# Recognition of a NUDIX hydrolase by an antibody Fv

The target is a NUDIX hydrolase from unclassified Candidatus Peregrinibacteria: MKTWKTIKSKYVLRNKYLAIRKDDCLMENEKIAKDYFVIEKLDYAMIAAFTKENRLVMVEQYRHPVETIGFELPAGGLTHKNESIKLCAKRELLEETGYSIKSLKKIGEFHAASGILNNKMHLFIGYGAIKTHEQNLDENEQISPLLFSKQKVLKLLKQGKIKDASTALTLSIIINNNLWNI

The starting Fv, with its heavy (HC) and light (LC) chains each numbered sequentially: VH: EVQLVESGGGLVQPGGSLRLSCAASGFEDDDALQNWVRQAPGKGLEWVSYIDEDSSKIYYADSVKGRFTISRDNAKNSLYLQMNSLRAEDTAVYYCARNKPKETPKSLVSVMAYWGQGTLVTVSS VL: DIVMTQSPLSLPVTPGEPASISCRSSQSLLHYKGKTYLDWYLQKPGQSPQLLIYLVSNRASGVPDRFSGSGSGTDFTLKISRVEAEDVGVYYCMQNDWGYTFGQGTRLEIK

In silico complex, binder last:
Amino acid sequence: MKTWKTIKSKYVLRNKYLAIRKDDCLMENEKIAKDYFVIEKLDYAMIAAFTKENRLVMVEQYRHPVETIGFELPAGGLTHKNESIKLCAKRELLEETGYSIKSLKKIGEFHAASGILNNKMHLFIGYGAIKTHEQNLDENEQISPLLFSKQKVLKLLKQGKIKDASTALTLSIIINNNLWNI
Amino acid sequence: EVQLVESGGGLVQPGGSLRLSCAASGFEDDDALQNWVRQAPGKGLEWVSYIDEDSSKIYYADSVKGRFTISRDNAKNSLYLQMNSLRAEDTAVYYCARNKPKETPKSLVSVMAYWGQGTLVTVSS
Amino acid sequence: DIVMTQSPLSLPVTPGEPASISCRSSQSLLHYKGKTYLDWYLQKPGQSPQLLIYLVSNRASGVPDRFSGSGSGTDFTLKISRVEAEDVGVYYCMQNDWGYTFGQGTRLEIK
């Protein structure tokens, strides 16, 4: 199987928040895939941060596209081209929860939604998180920080109450690899 | 305490190659983006390239793209710049510079906070 | 492709008097979260550059209170409230958004 060749590309919406393009592509069978929509986004980071007391920093957050409140790990996208994805993880943790962390480790890298998005999600774990700041949220965010025990997280996962896919994935990786014992 | 030491500068003919090294010591973590910045004699500063912590993000200035290659070896605490197809206008003092995360009251940003003493590269016939 | 333009390029100052250096970017450095990625550096004679100001107005560790930064969008200013002899050197603004671009530098001299 061979990758397609992009032969034409046009933006249908482009501003500082959202870019949508449509591509015409030459397929392996020489037919044209016309008007394939791609939503362009910068990569984002998600971080499972543990306090010294072995509690997981979580957020409760309203998500307007699905009109629900749910539990998620702190996460957000790159703000500018020079920002490293590790710095992005630390910055989003600090801004959303007020917790600082000195070091973190990458535990996964995944396509966010490969049928329409061109970005990746980067998953991190870190230990020794300490609250050092007040929250600094965007005017379009409603986020409350919480500390969860392992027992609570396992219960929520078993009950299917973690609805955010990247959060559920990150927690499952951590649990399956016994990374919450430190 | 913390230190960055460049080496590998010297005299080289146009079209030649040179490899610069920067040894880092005393730093507590390896979460730092690292840079090469150059300064031609009597001129201002010109950023050349950076590489992030795990070498997944690498950028070059247009003036060196395709000729220079930045790399790092975290086990050796070292940063490198391989310079090929050198030109007279590449003559400069080359600094290595290491970023530091800086907290503000509301956020976190990375700034180019640590600088070495520089190593001179002269490209001349 | 962001160009940083400083003025003046040469700035003679009498000790004890204020100094002001302007920096203009070819495009806005303001991002959607309200951050503006503009930093200032000083290179003293015979020395490597040192960070003075980051994110427009935050002083780096050890930088005296007489240094202040301000501005928004495309127009930025570094001020020294009372110039001292140790402030001699070349001042650079730098964009920290997409790669790094330095201004041409402003040489501050004691007259």

All structures here are modeled, so every effect on binding is a prediction, not a measurement.

## HC D31E, HC K57L, LC G99Q

HC D31 forms a salt bridge with target K86, HC K57 hydrogen-bonds to the target backbone at K81 and E83, and the LC G99 backbone bonds to target N82. In the model, this variant seems to bind less strongly than the starting design, which remains the current lead.

HC E31 keeps the bridge, HC L57 trades hydrogen bonds for packing, and LC Q99 disengages. The added packing probably cannot repay the lost bonds.

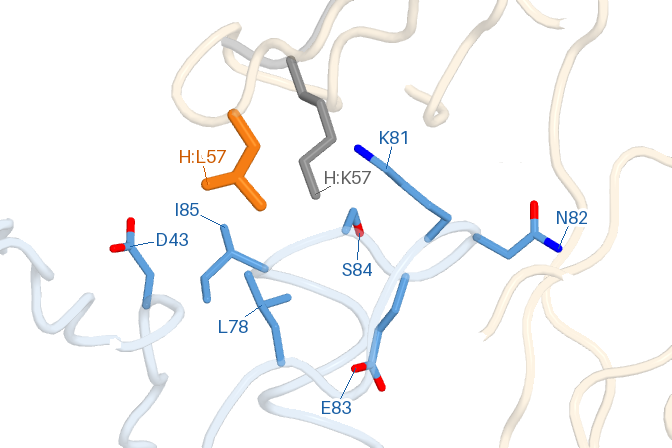
HC K57L near target L78 and K81 to I85, with the old side chain gray, the new orange and the target blue. These views use one predicted model apiece and draw its polar contacts as dashes; some don't hold up in repeat predictions, and the text doesn't count them.

## HC P101E, LC L30V, LC Y32F

HC P101 rests on target L87 and LC Y32 on target Y17, while LC L30 has no lasting contact. Given these swaps, the variant is expected to surpass the current lead in binding, and it takes over.

HC E101 still touches target L87 and adds a salt bridge to K90. The LC contacts are unchanged, making that charge pair the likeliest contributor, though it is not tested alone.

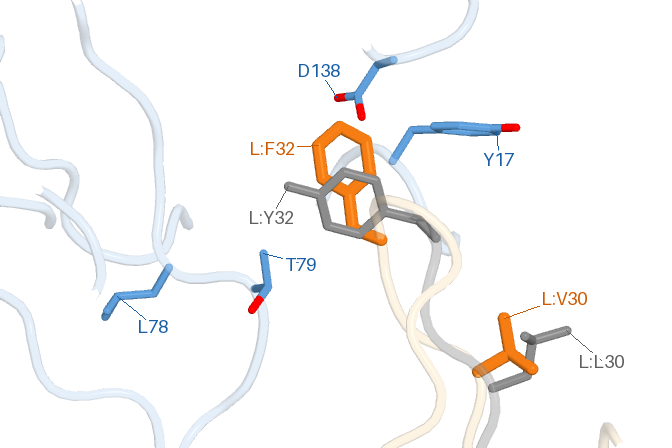
LC Y32F and LC L30V near target Y17 and T79.

## HC Y50T, HC E101D, LC Y100H

Consider shortening HC E101, the partner of target K90, and replacing HC Y50 and LC Y100, which both touch target N82. Relative to the current lead, predicted affinity is lowered.

HC D101 forms no bridge, perhaps for lack of reach, and the other two positions largely release target N82. Either loss could matter.

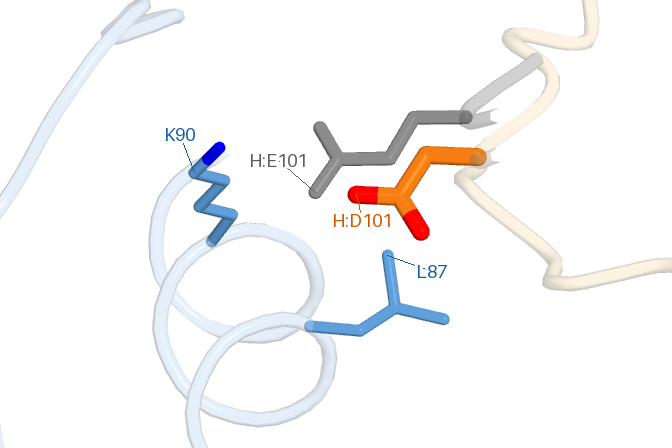
HC E101D beside target L87 and K90.

## HC N99H, LC D97L, LC W98D

HC N99 has no stable contact, LC D97 pairs its backbone with that of target K81 and N82, and LC W98 lies against target K81. This variant seems, by prediction, to bind more strongly than the current lead, and replaces it.

LC L97 packs against target H80, LC D98 gains a salt bridge to target K81, and HC H99 stays unengaged. An acid plausibly suits this lysine better than an aromatic ring does.

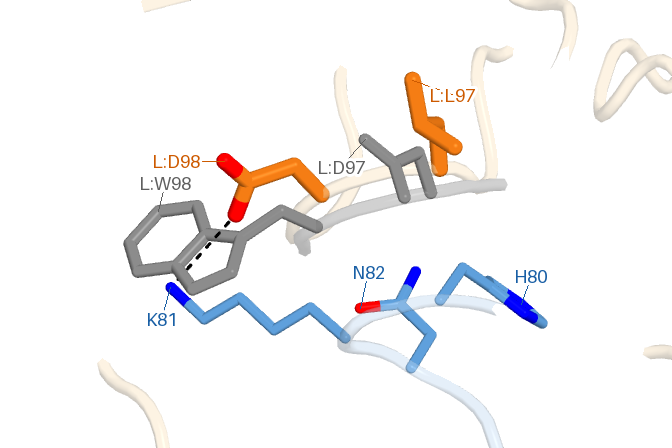
LC D97L and LC W98D beside target H80, K81 and N82.

## HC Y50H, LC N96E, LC D98Q

HC Y50 hydrogen-bonds to target N82, LC N96 to target H80 and N82, and LC D98 pairs with target K81. Given these swaps, the variant is expected to roughly equal the current lead in binding and is not kept.

The salt bridge and several hydrogen bonds vanish, while HC H50 leans on target N82 and LC F32 regains target Y17. Packing may compensate, and the bridge appears dispensable.

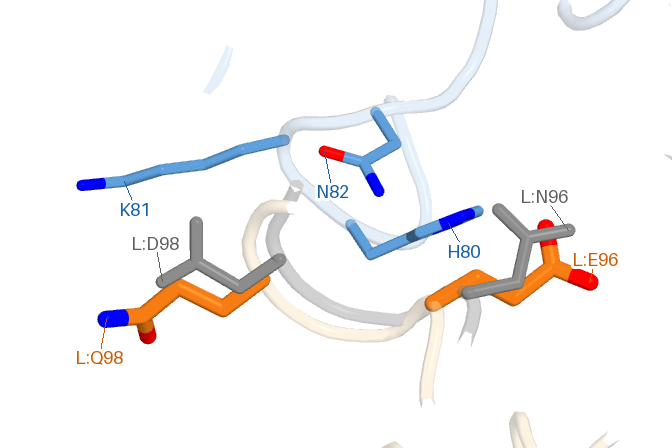
LC N96E and LC D98Q near target H80, K81 and N82.

## HC L33H, HC E103T, HC L108Y, LC D98W

HC L33 touches target S84, HC E103 target L94, S100 and H133, and LC D98 target K81. Consider swapping them along with HC L108, which sits on the target helix at L87, K90 and R91. Predicted affinity falls far below the current lead's.

HC Y108 reaches more of the target, but HC T103 and LC W98 lose nearly all contact. The bulky ring may disturb the loop's fit, compounding those losses.

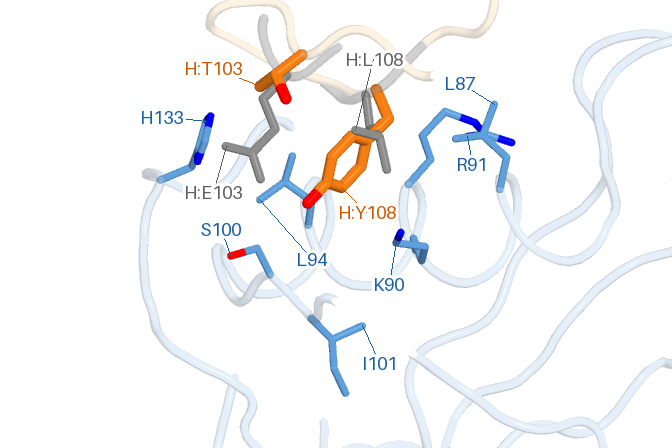
HC L108Y and HC E103T near target L87, L94, S100 and H133.

## HC L33Y, HC K57S, HC Y59R, HC S110F

HC L33 and HC S110 touch target S84 and L87 respectively, while HC K57 and HC Y59 bond to the target backbone around K81. The modeled variant seems to bind far less strongly than the current lead.

Both new rings meet target S84, but HC S57 and HC R59 lose the backbone bonds, and HC Y50 and HC E53 also lose hydrogen bonds. Crowding may help unravel this polar network.

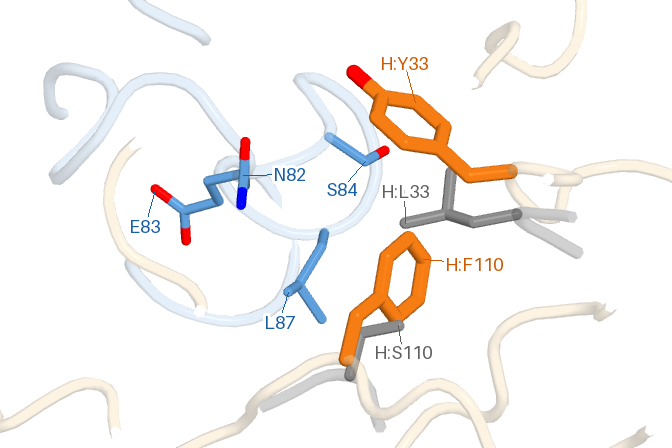
HC L33Y and HC S110F near target S84 and L87.

## LC H31Q, LC Y37L, LC L97K

All three original residues touch target H80, and LC H31 and LC Y37 also bond to target T79. Given these swaps, binding is expected to about match the current lead, which stays.

LC L37 keeps only packing, while LC Q31 and LC F32 bond to target T79 and LC K97 to the target K81 backbone. Gains and losses apparently cancel.

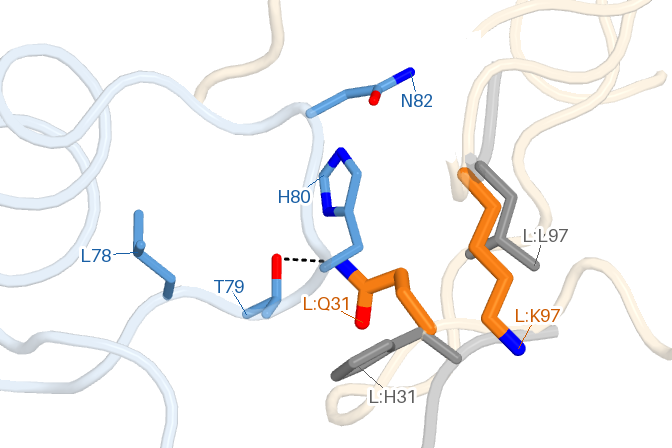
LC H31Q and LC L97K near target T79, H80 and N82.

## HC Y50R, HC K106A, LC Y37Q, LC N96S

HC K106 lies on target N136, and the other three residues hydrogen-bond within the target loop from T79 to N82. Consider all four swaps together. Against the current lead, computed affinity is lowered.

HC A106 keeps its backbone bond but loses packing, and LC Q37 and LC S96 retain only part of their bonding. Small losses probably accumulate.

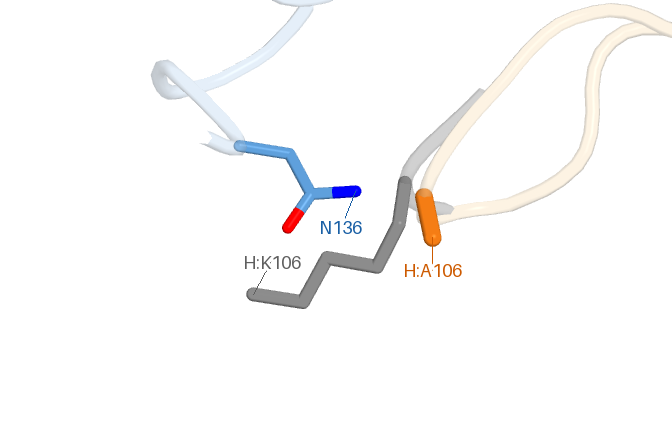
HC K106A beside target N136.

## HC L33V, HC K57R, HC S110D, LC H31N

HC L33 touches target S84 and HC S110 target L87. HC K57 bonds to the target backbone at K81 and E83, as LC H31 does at T79. In the prediction, this variant seems to bind more strongly than the current lead, and it is carried forward.

These contacts all survive. HC D110 adds a bond to the target S84 backbone, and HC Y50 another at target E83, although HC D31 loses its bridge. A carboxylate may suit the exposed backbone amides near the start of a helix, but no swap is isolated.

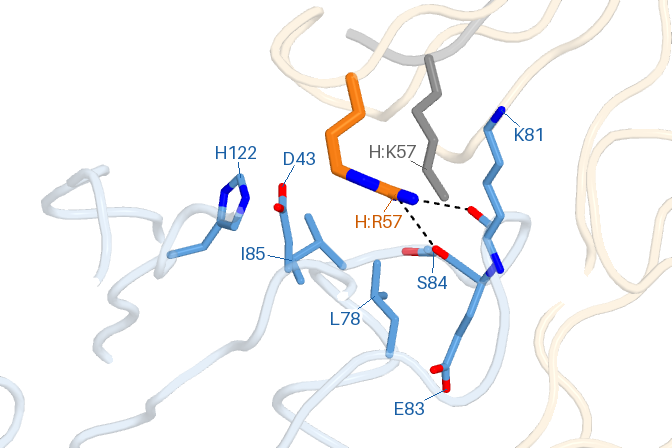
HC K57R near target D43, K81 and E83.

## HC L108M, LC N31G, LC Y37H, LC Y100K

HC L108 lies along the target helix, LC N31 and LC Y37 bond to target T79, and LC Y100 rests on target N82. Given these swaps, the variant is expected to fall short of the current lead in binding.

HC M108 touches the same residues and LC H37 bonds to target H80 instead, while LC G31 and LC K100 only graze the target. A looser hold on the loop is the likely cost.

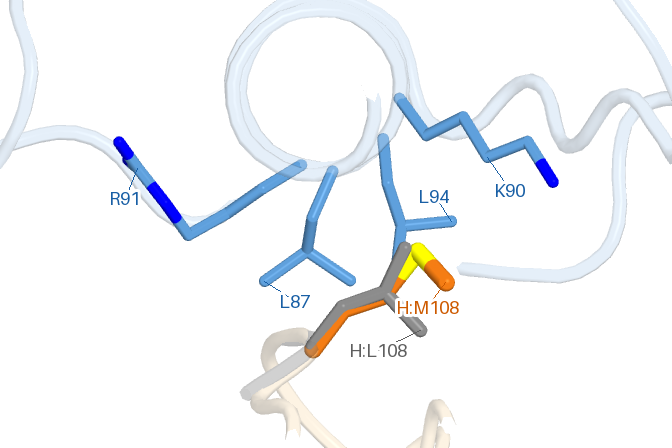
HC L108M against target L87, K90, R91 and L94.

## HC E53R, HC Y59M, LC L97P

Consider reversing the charge of HC E53, which contacts target S84 and K86, while swapping HC Y59 and LC L97, both beside target K81. Predicted affinity is greatly lowered relative to the current lead.

HC M59 and LC P97 keep their contacts, but HC R53 loses a hydrogen bond and sits near target K86 and K90. Repulsion between positive charges is the most plausible explanation.

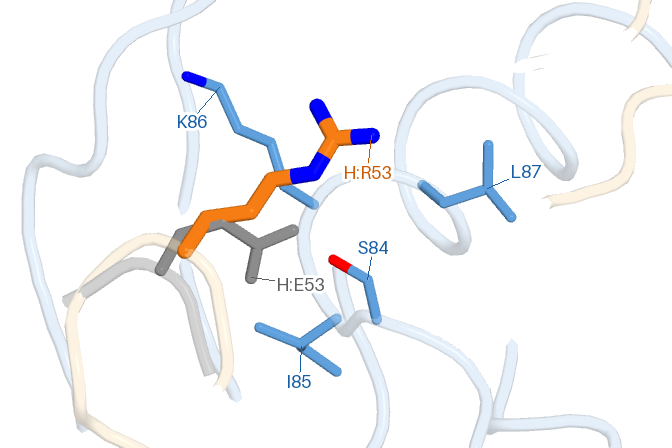
HC E53R beside target S84 to L87.

## HC S56Q, HC P105D, HC L108F, LC N31Y

HC S56 bonds to target K106, HC P105 brushes target H133, HC L108 covers the helix, and LC N31 bonds to target T79. As modeled, the variant seems to bind less strongly than the current lead.

Both aromatic replacements preserve their contacts, but HC Q56 exchanges its bond for packing on target E109, and HC D105 is unengaged. Further polar losses, including the bridge from LC K33 to target E92, may contribute.

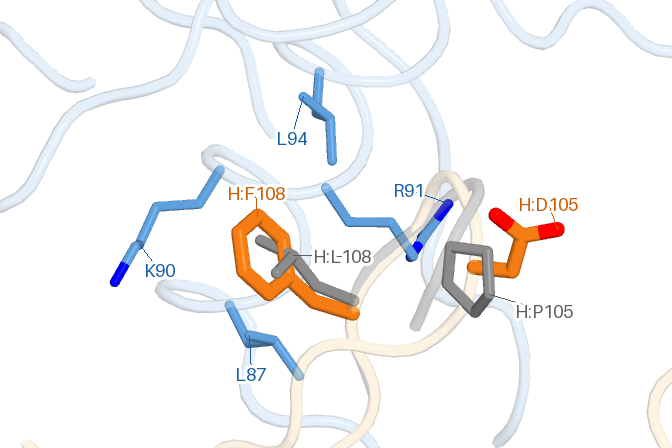
HC L108F and HC P105D with target L87, K90, R91 and L94.

## HC D54N, LC N96S, LC D98N

HC D54 pairs with target K106, LC D98 with target K81, and LC N96 bonds to target H80 and N82. Given these swaps, expected binding is about level with the current lead, which is retained.

Both bridges disappear, and LC S96 keeps only a backbone bond. Removing the HC acid may also relieve repulsion from target E109, offsetting some of the loss.

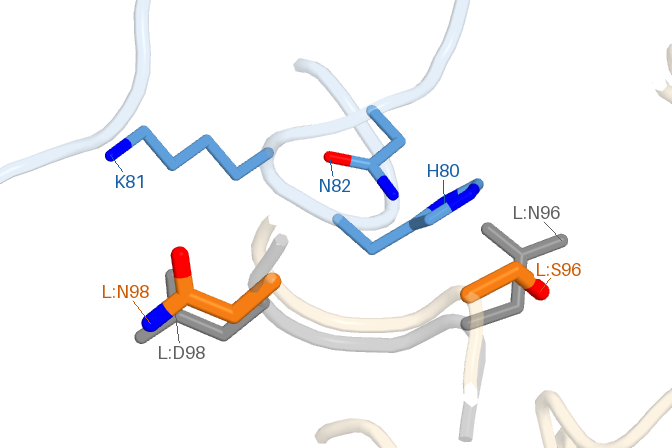
LC N96S and LC D98N near target H80, K81 and N82.

## HC S56G, HC L108V, LC Y37D, LC Y100G

Consider trimming four side chains: HC S56 at target K106, HC L108 on the helix, LC Y37 at target T79 and H80, and LC Y100 at target N82. Modeled affinity drops below the current lead's.

HC V108 still reaches the helix, but both glycines lose contact and LC D37 makes no hydrogen bond. The smaller residues probably leave the target loop less well held.

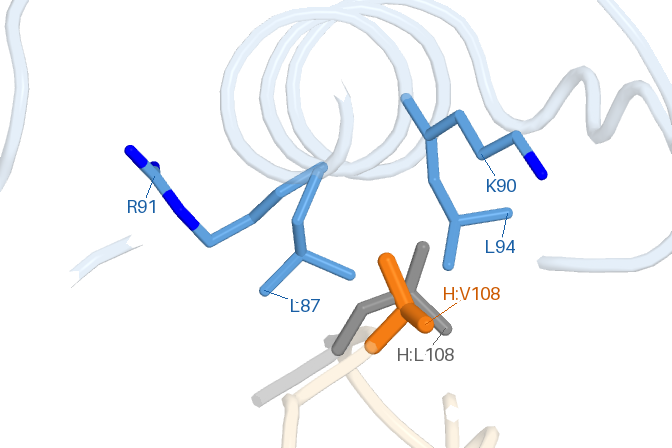
HC L108V against target L87, K90, R91 and L94.

## HC D52E, HC K106P, LC L97Y

HC D52 grazes target I85, while the backbones of HC K106 and LC L97 bond to target N136 and K81 respectively. By prediction, this variant seems to bind less strongly than the current lead.

HC E52 and LC Y97 gain contacts, but HC P106, lacking an amide hydrogen, no longer bonds to target N136. That loss and reduced contact by HC V33 and HC Y50 may outweigh the gains.

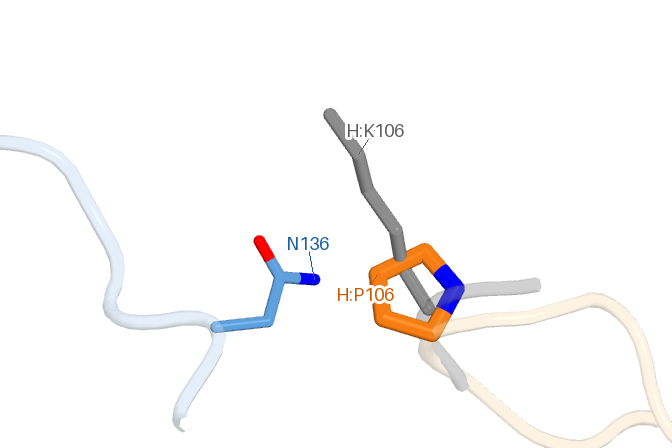
HC K106P beside target N136.

## HC V33L, HC D52F, HC D110R

HC V33 touches target S84, HC D52 lies near target I85, and HC D110 bonds to the target S84 backbone. Given these swaps, the variant is expected to fall far short of the current lead in binding.

HC F52 presses on target N82 to S84, HC L33 nearly disengages, and HC Y50 loses its bonds to the target backbone. HC R110 still bonds to target S84 but brings positive charge toward a basic helix. Bulk and charge may both be responsible.

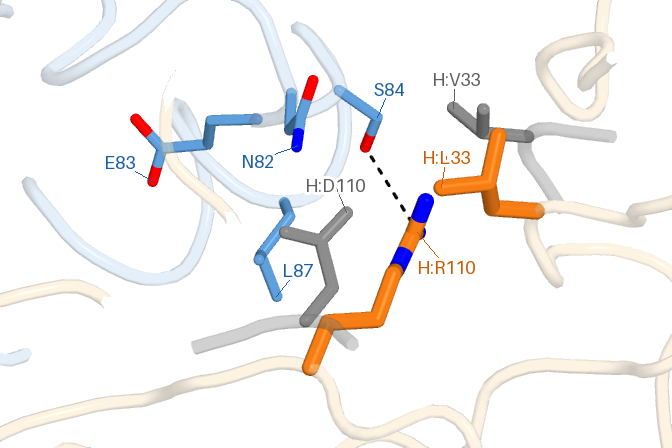
HC D110R and HC V33L near target N82, S84 and L87.

## The final design and what the target favors

The best design combines HC L33V, K57R, N99H, P101E and S110D with LC L30V, H31N, Y32F, D97L and W98D. It is predicted to bind far more strongly than the start, through a confidently modeled interface.

Its sequence: VH: EVQLVESGGGLVQPGGSLRLSCAASGFEDDDAVQNWVRQAPGKGLEWVSYIDEDSSRIYYADSVKGRFTISRDNAKNSLYLQMNSLRAEDTAVYYCARHKEKETPKSLVDVMAYWGQGTLVTVSS VL: DIVMTQSPLSLPVTPGEPASISCRSSQSLVNFKGKTYLDWYLQKPGQSPQLLIYLVSNRASGVPDRFSGSGSGTDFTLKISRVEAEDVGVYYCMQNLDGYTFGQGTRLEIK

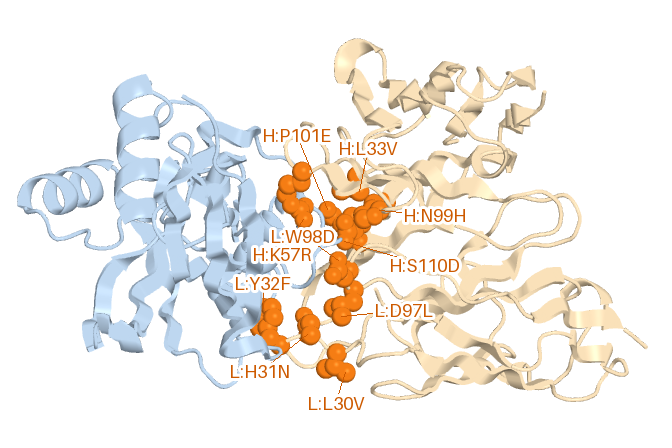
The final complex, with the target pale blue, the binder pale orange and the changed side chains as orange spheres.

Because the swaps come in groups, preferences at single positions are inferences. At the target's basic helix, the predictions favor acids: HC E53 near target K86, HC E101 reaching target K90, and HC D110 at the target S84 backbone. HC L108 supplies the hydrophobic packing, and every design replacing it is predicted to be weaker.

Along the target loop from T79 to E83, they favor hydrogen bonding from HC Y50, HC R57, LC N31 and the LC G99 backbone, with LC Y100 against target N82. HC K106 appears worth keeping at target N136. LC positions 96 to 98 are more forgiving, and the salt bridges to target K81 and K106 seem optional.

The predictions disfavor positive charge at HC 53 or 110, rings at HC 33, 52 or 110, and, in most designs, extra packing gained at the expense of hydrogen bonds to the target's backbone.